# Fitting a minibinder to a HIT domain-containing protein

The surface covered by this binder, on a HIT domain-containing protein from Alphaproteobacteria, spanned strands bearing both hydrophobic and polar side chains, neighbouring helices, and proline-rich loops. The binder was a helical miniprotein of 67 residues.

Target sequence: MAKPLKPKSKAKSKTLAATDPNHPESWLYLLSENTLTFGVLRSTFKDRTNSAVEFGKRKLQPVQPPPTEPDAITAERVDVILPEGAEDQFATPLPFLEGCDEMQVNPAILVYLTIPTPDVDRMHHAWEKGRAFARILADERGLATLLIQHAPGRISSPNQPHLHLLICPRRTAKAGLRYGGLDNELLYNDGARVLVERWAEFTETGS

Starting binder sequence: SKAVEELKKEAEKKAGDDEFARNVLEIIMNQYDNKLITDEQAILYLRQLLEYIKTGEMAIILSDFII

In silico complex, binder last:
Amino acid sequence: MAKPLKPKSKAKSKTLAATDPNHPESWLYLLSENTLTFGVLRSTFKDRTNSAVEFGKRKLQPVQPPPTEPDAITAERVDVILPEGAEDQFATPLPFLEGCDEMQVNPAILVYLTIPTPDVDRMHHAWEKGRAFARILADERGLATLLIQHAPGRISSPNQPHLHLLICPRRTAKAGLRYGGLDNELLYNDGARVLVERWAEFTETGS
Amino acid sequence: SKAVEELKKEAEKKAGDDEFARNVLEIIMNQYDNKLITDEQAILYLRQLLEYIKTGEMAIILSDFII
């Protein structure tokens, strides 16, 4: 797994500097496969507990929210796609992310996938492809997904349009998401291949 | 392009044993090599990565799409 990438700051204290919520020390193991980016947000690294809420907020707020509404969602579109049996309380972004933090088990609190969507002629079509894929993950693997769409051109960013999938690593049990076990296939390097191959299969069949 | 290759070599050197920086570099180069991003975009991301290695500050543009 990747080491902390935070450079040492001049003012760093032993405890507080290492927990800056805007710093990527909240340890994604990252790799690129076939232009998609895959990562795993580890539950702990060097005795630090990472946060799905802190990581997820960065994706929910690609531009700074108004000062009067610091938690406002500024992403183009957001939804949580739940498998059958998942508790209704996880159907919105913050409760979903808080749930991932509360259910924290080694080694991971989120599985992360970024899908570039430059070739889709309409934002709505890209969104529906992402939603359909998240539904596949829910139906086939029992996984809940926070789906986030970014439209960088609307905020004068040079980035390409893309989707973020923040996936709870637990397969939902009949008793609920809280009682499910980890989808171990997705938590390591091979997870990238699994998801990318399933995405390719989905797009090849017109789904 | 020659500018992208020069920045790639500099980033490889400056990242050293910083695994996160090396992973980000790999992601940028994979997207460039697969023609997902233009020369201009690759140069932007590489310069932002170099600035992160130097100062610890991660540009929003880089963290939004590449990370």

All structures and binding effects described here were computed rather than measured. At the start, the binder's second helix lay across target Leu30 and Ser32, while its third and fourth helices met the target loop carrying Pro158 and Asn159. Each step applied several swaps, always in the binder, to the incumbent, meaning the best design so far.

Step 1. I53S/I61L/F65I replaced Ile53, which had no lasting target contact; Ile61, which met target Pro158 and Asn159; and Phe65, which rested against target Pro116, Asn159 and His162. Compared with the incumbent, the trio was predicted to reduce affinity greatly and was dropped. No reliable bound structure emerged. Losing the aromatic ring may have loosened the packing, but no swap was isolated.

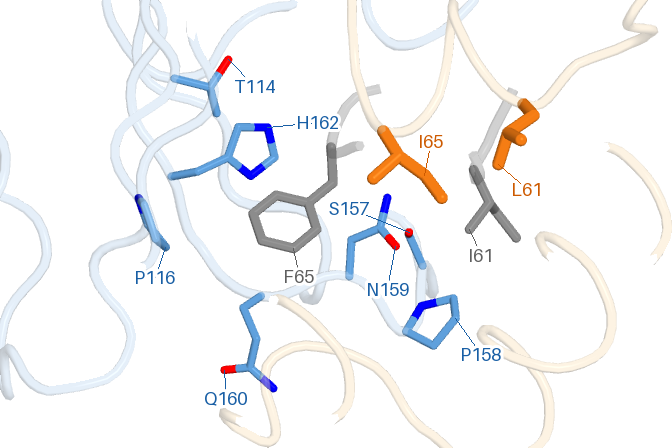
F65I and I61L near target Pro116, Pro158 and His162, with old side chains gray, new ones orange and target residues blue. The close-ups each come from a single predicted structure, whose polar contacts are dashed; a bond that most other predictions lack is treated as absent in the text.

Step 2. T55K/I60M/I61V changed Thr55, which lacked a steady partner; Ile60, which grazed target Pro62; and Ile61, beside target Pro158. Due to these swaps, the modelled interaction was severely undermined, and the incumbent stayed. The binder could not be placed with confidence, so contacts offered no explanation.

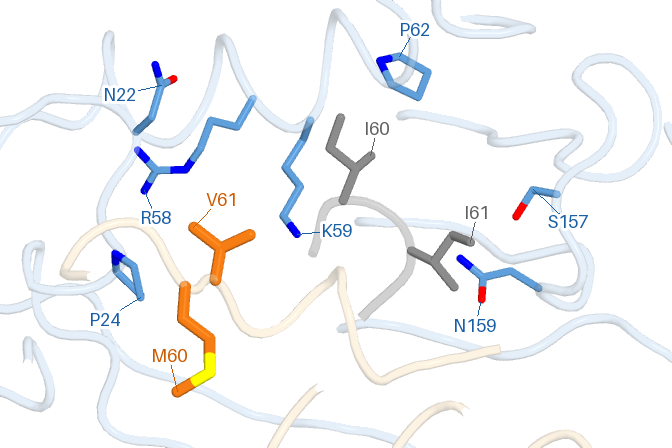
I61V and I60M, overlaid on the earlier pose, near target Pro62 and Asn159.

Step 3. E19D/I27V/T55S shortened Ile27, which lay against target Leu30 and Ser32, and two residues without stable target contacts. The likely effect was much weaker predicted binding, so none was kept. The binding position became uncertain. Valine has one carbon fewer than isoleucine and may have fitted the strand less well.

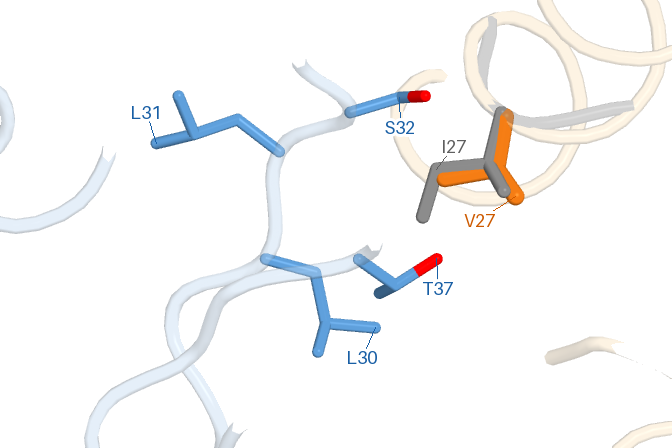
I27V, overlaid on the earlier pose, near target Leu30, Ser32 and Thr37.

Step 4. Y52D/M58S/D64K replaced Tyr52 and Met58, both against target Pro24, and Asp64, which hydrogen-bonded to target His150, Asn159 and His162. Computed binding afterwards was far weaker, and the variant was discarded without a dependable pose. Lost cover over the proline and the charge reversal were both plausible causes.

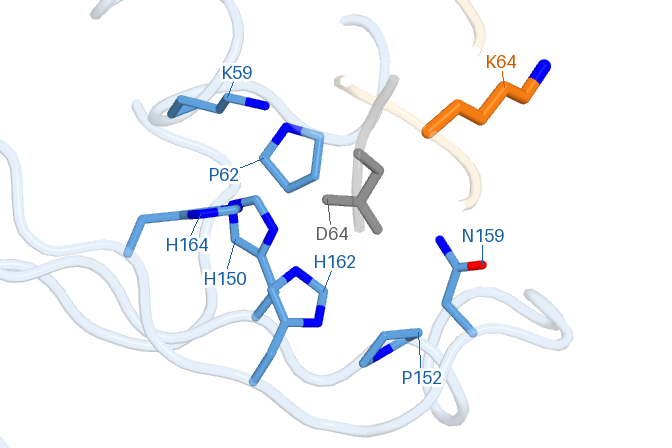
D64K, overlaid on the earlier pose, near target His150, Asn159 and His162.

Step 5. Y52H/F65L/I67T altered Tyr52 at target Pro24, Phe65 at target Pro116, and Ile67, which touched target Leu30 and bonded through its backbone to target Tyr112. Binding was modelled for the set, which hurt it badly, leaving the incumbent in place. No trustworthy complex formed, perhaps because all three replacements offered less hydrophobic surface.

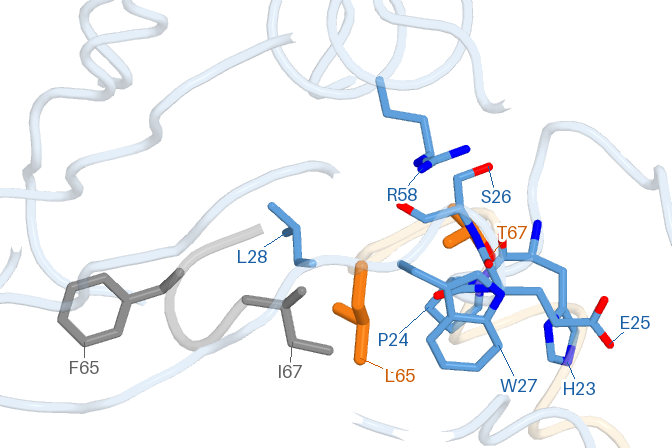
F65L and I67T, overlaid on the earlier pose, with target Pro24, Trp27 and Leu28.

Step 6. I27V/N30S/Y45F changed Ile27, on target Leu30 and Ser32, along with Asn30 and Tyr45, which hydrogen-bonded to target Ser32 and Asn159 respectively. Relative to the incumbent, it was predicted to reduce affinity and was set aside. The binder shifted: Val27 also reached target Thr37, and Ser30 kept the bond to target Ser32 but lost the packing. Phe45 had no steady contact, suggesting that tyrosine's hydroxyl had been useful.

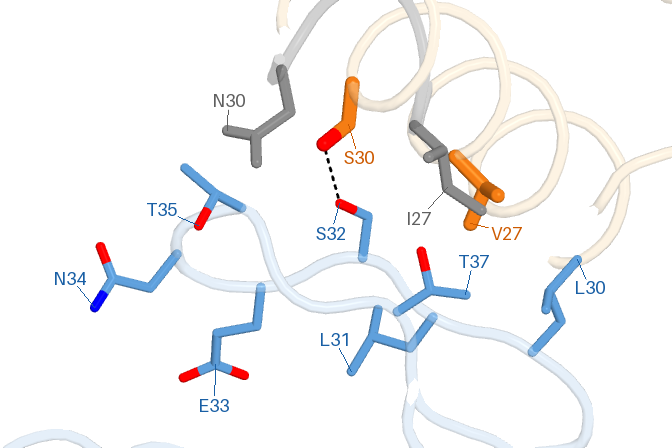
I27V and N30S near target Leu30, Ser32 and Thr37.

Step 7. Q41E/M58S/D64K replaced Gln41, bonded to the backbone of target Pro158; Met58, on target Pro24; and Asp64, among the target histidines. Due to this combination, the predicted interaction was heavily undermined, and it was rejected. No clear pose remained. Glutamate normally cannot donate a hydrogen bond to a backbone carbonyl, although the swaps shared with step 4 could equally have been responsible.

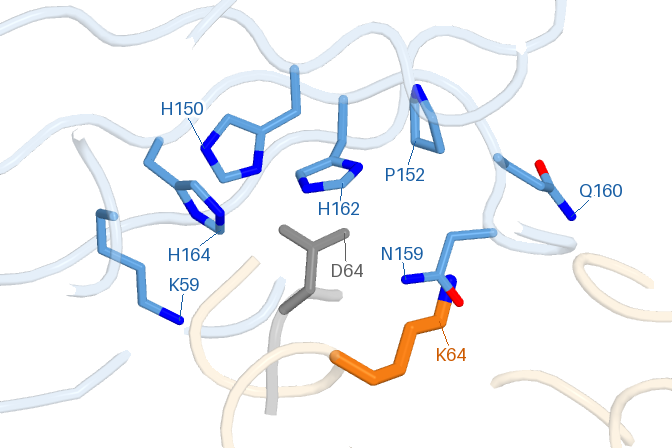
D64K, overlaid on the earlier pose, near target His150, His162 and His164.

Step 8. D18F/L36A/I67W changed Asp18, which brushed target Pro4; Leu36, nestled among target Thr35, Pro116, Pro118 and Gln160; and Ile67, on target Leu30. The expected effect was far weaker binding, and the incumbent held. The placement was unreliable, but alanine may have left a gap, or tryptophan may have been too bulky.

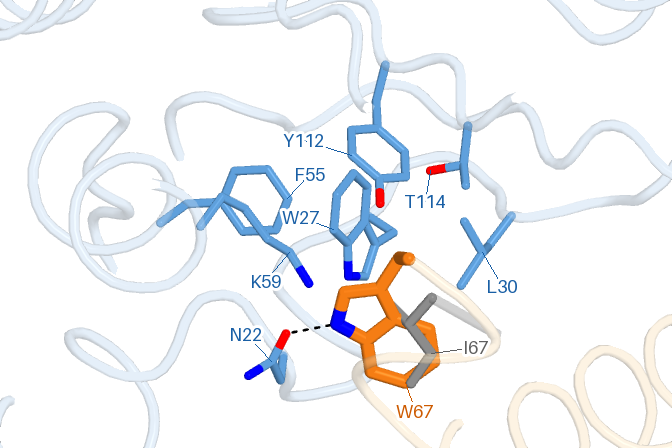
I67W near target Trp27, Leu30, Phe55 and Tyr112.

Step 9. E26K/N34Y/S63Y replaced Glu26, which had no steady partner; binder Asn34, against target Thr35; and Ser63, whose backbone bonded to target Lys59. Predicted binding afterwards was stronger, and this became the incumbent. Lys26 grazed target Ser32, Tyr34 covered target Asn34 and Thr35, and Tyr63 met target Pro21, Pro24 and Arg58. The binder shifted, so that Ile67 gained target Trp27 and Lys59 while Leu36 and Asp64 gave up some contacts. The new packing may have outweighed those losses, though no single swap could be credited.

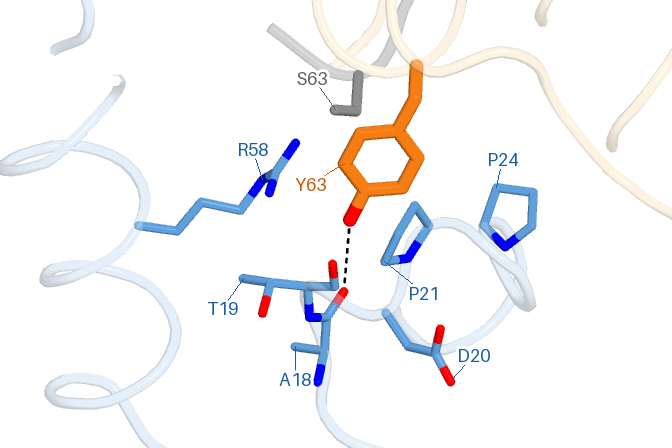
S63Y near target Pro21, Pro24 and Arg58.

Step 10. F20I/K26R/L36E changed Phe20, on target Pro24 and Glu25; Lys26, just reaching target Ser32; and Leu36, on target Thr35 and Pro116. Binding was computed for these swaps, which hurt it greatly and were dropped. No convincing pose emerged. A carboxylate in leucine's largely nonpolar site would probably be costly to bury.

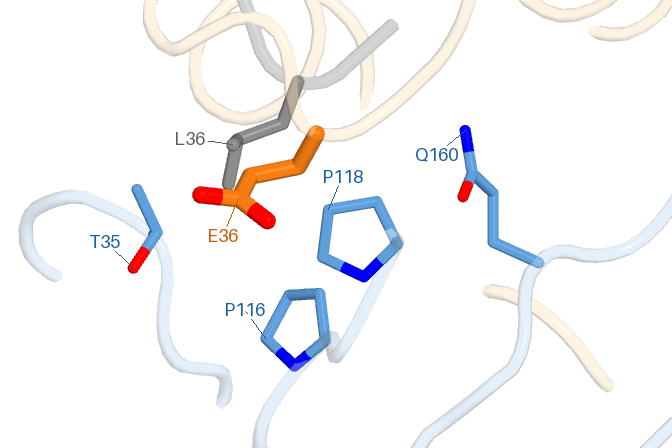
L36E near target Thr35, Pro116, Pro118 and Gln160.

Step 11. I61V/Y63S trimmed Ile61, at target Pro158 and Asn159, and removed the ring lying against target Pro21, Pro24 and Arg58. Compared with the incumbent, the pair was predicted to lower affinity and was not kept. Val61 preserved isoleucine's contacts, while Ser63 returned to a backbone bond with target Lys59. Lost ring packing may have mattered in this particular design.

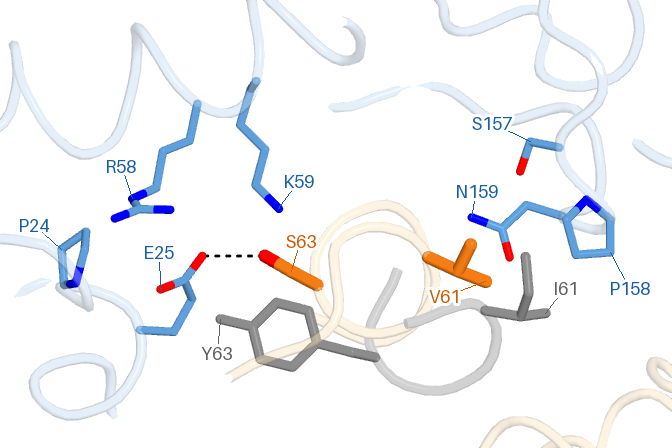
Y63S and I61V near target Pro24, Arg58, Lys59 and Pro158.

Step 12. I27Q/G56N/M58L replaced Ile27, on target Ser32; Gly56, which skimmed target Asn22; and Met58, on target Pro24. Due to these changes, the computed interaction was sharply undermined, and the incumbent remained. The bound arrangement was uncertain. Glutamine may have been too polar, or the binder loop may have needed glycine's flexibility.

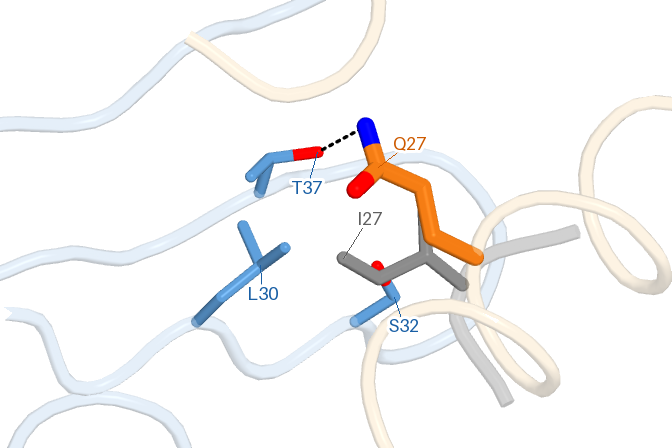
I27Q near target Leu30, Ser32 and Thr37.

Step 13. I27V/Y52E altered Ile27, against target Ser32, and Tyr52, lightly touching target Pro24 and Glu25. The likely effect was much weaker modelled binding, so the pair was rejected. The binder moved, Val27 met target Leu30 instead, and Glu52 found no stable partner. Binder Phe20 and Met58 lost target Pro24, and binder Tyr63 lost target Pro21. Repulsion from target Glu25 may have contributed.

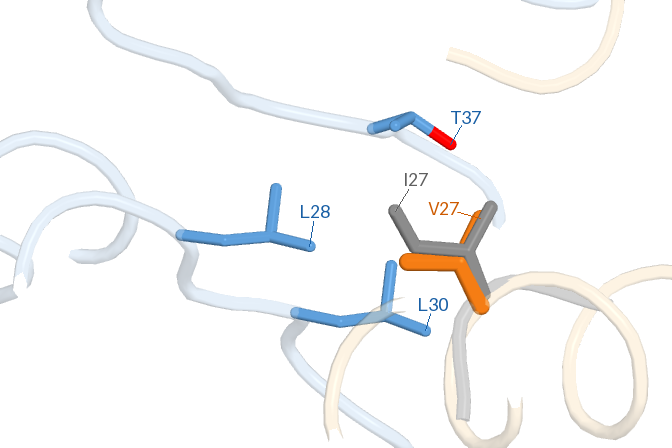
I27V near target Leu28, Leu30 and Thr37, with the old binder overlaid on the new pose.

Step 14. I27V/Y63I/I67Q changed Ile27, on target Ser32; Tyr63, on target Pro21, Pro24 and Arg58; and Ile67, against target Trp27, Leu30 and Phe55. Predicted binding afterwards was far weaker, and the incumbent stood. In a shifted pose, Val27 retained its contact and Ile63 only brushed target Pro21 and Asn22. Gln67 made backbone bonds to target Lys59 and His164 but lost the hydrophobic packing, a plausible source of the decline.

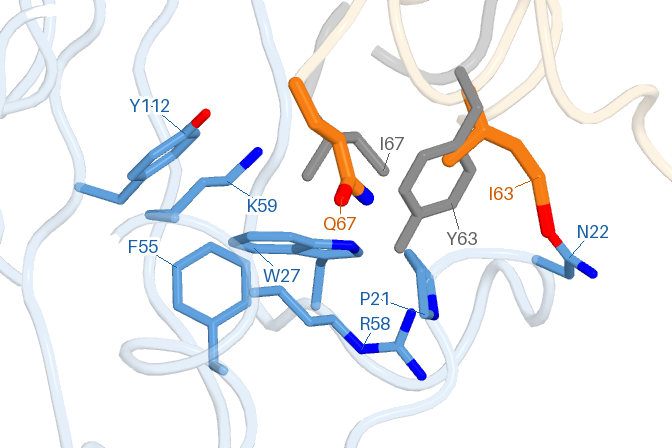
I67Q and Y63I near target Pro21, Trp27, Phe55 and Lys59.

Step 15. I27S/Y52L/I60M replaced Ile27, on target Ser32; Tyr52, at the edge of target Pro24 and Glu25; and Ile60, on target Pro21. Binding was modelled for the trio, which hurt it severely and was discarded. Met60 kept its contact, but Ser27 scarcely reached the target and Leu52 had no steady partner. Despite gains elsewhere, binder Phe20 lost target Glu25 and binder Tyr63 lost target Pro24. The smaller side chains perhaps supported the interface less well.

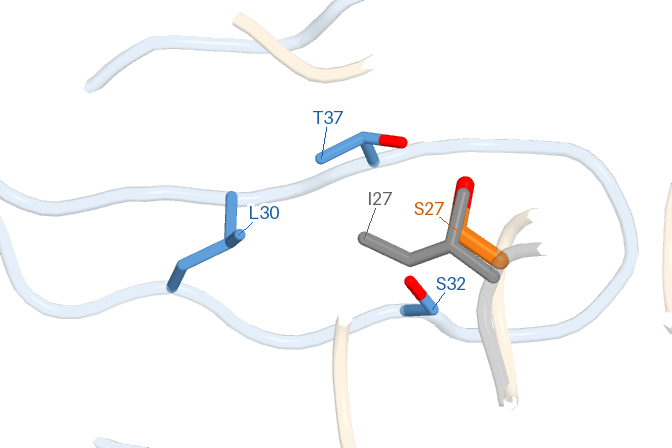
I27S near target Leu30, Ser32 and Thr37.

Step 16. Y34N/I60K/I61V changed Tyr34, over target Asn34 and Thr35; Ile60, on target Pro21; and Ile61, at target Pro158 and Asn159. Against the incumbent, the set was predicted to enhance affinity, and it was carried forward. Binder Asn34 still met target Thr35, Val61 kept both partners, and Lys60 had none. Binder Leu36 regained target Pro118, while Tyr63 lost target Arg58. These contacts did not clearly explain the gain.

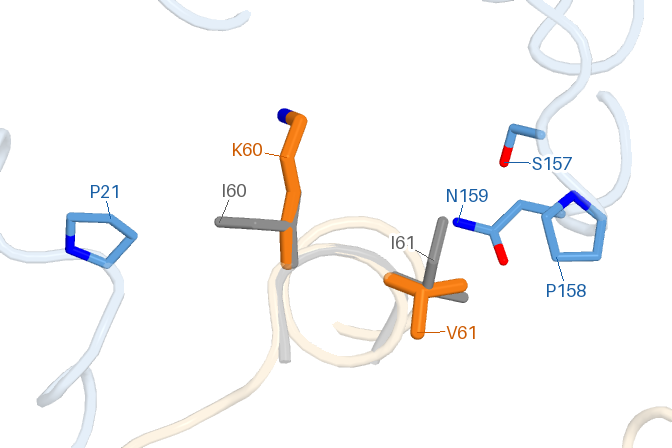
I61V and I60K near target Pro21, Pro158 and Asn159.

Step 17. Y45H/Y63V/I66F replaced Tyr45, bonded to target Asn159; Tyr63, now on target Pro21, Pro24 and Trp27; and Ile66, on target Leu30. Due to these swaps, the modelled interaction was greatly undermined, and none survived. No reliable pose was found. Histidine may have fallen short of tyrosine's hydrogen bond, or phenylalanine may have crowded the target leucine.

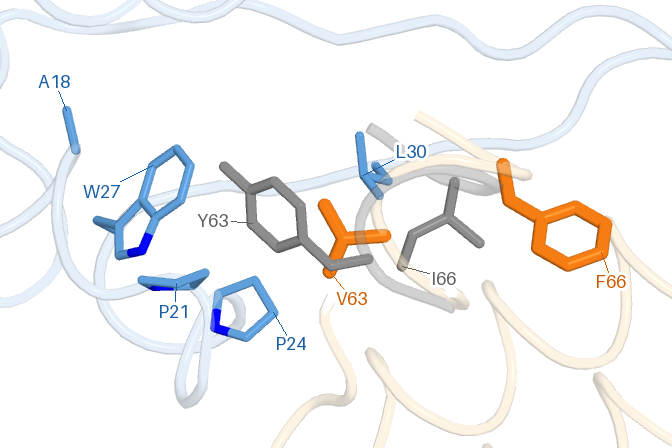
Y63V and I66F, overlaid on the earlier pose, near target Pro21, Trp27 and Leu30.

Step 18. E19D/Y63S shortened Glu19, which had no lasting target contact, and removed the ring against target Pro21, Pro24 and Trp27. The expected effect was stronger binding, making this the incumbent. Asp19 still had no steady partner, but Ser63 hydrogen-bonded to the backbone of target Pro21, and the backbone of binder Leu36 bonded to target Gln160. Ser63 had bonded differently in step 11, so its value probably depended on the surrounding sequence.

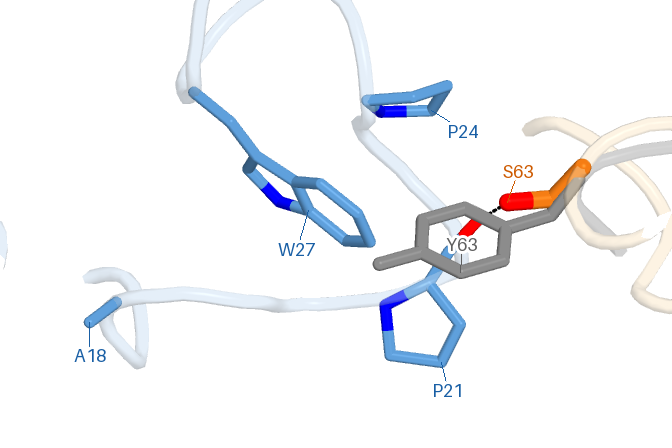
Y63S near target Ala18, Pro21, Pro24 and Trp27.

The design from step 18 was the best overall, with a confidently modelled interface and far better predicted binding than the start. It carried E19D/E26K/I60K/I61V, positions 34 and 63 having returned to their original residues.

Final binder sequence: SKAVEELKKEAEKKAGDDDFARNVLKIIMNQYDNKLITDEQAILYLRQLLEYIKTGEMAKVLSDFII

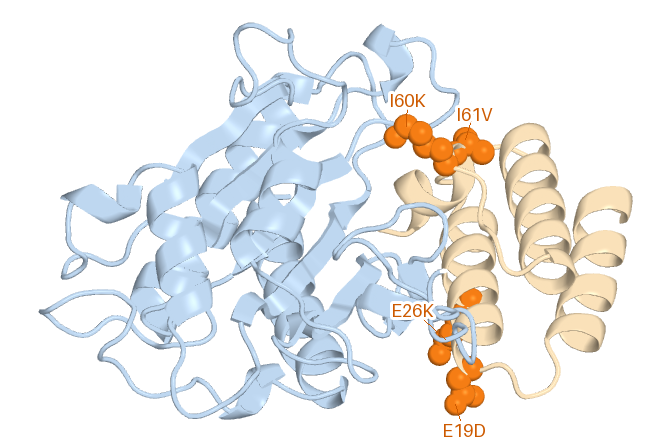
The final complex, with the target pale blue, the binder pale orange and side chains differing from the start as orange spheres.

For this target, the predictions favored hydrophobic anchors bordered by hydrogen bonds. The binder's anchors were aromatic Phe20 on target Pro24 and Leu30, Ile27 on the strands, Leu36 against target Thr35 and Pro116, and Ile67 among target Trp27, Leu28, Leu30, Phe55 and Tyr112. Nonpolar binder residues also covered target prolines, with Met58 on Pro24, and Leu44 and Val61 on Pro158. The polar border favored amides at binder positions 30 and 41, reaching target Ser32 and Gln160, and hydroxyls at 45, 52 and 63, reaching target Asn159, Glu25 and the Pro21 backbone.

The predictions disfavored shrinking binder Ile27 or making it polar, putting alanine or glutamate at 36, placing polar or very bulky residues at 67, and replacing Tyr45, Tyr52 or Met58. Early variants altering binder Asp64 or Phe65 also fared poorly, although neither featured in the final interface. Because swaps always came in groups, these preferences remained inferences. The predicted gains all left the anchors intact and varied binder positions 19, 26, 34, 60, 61 and 63.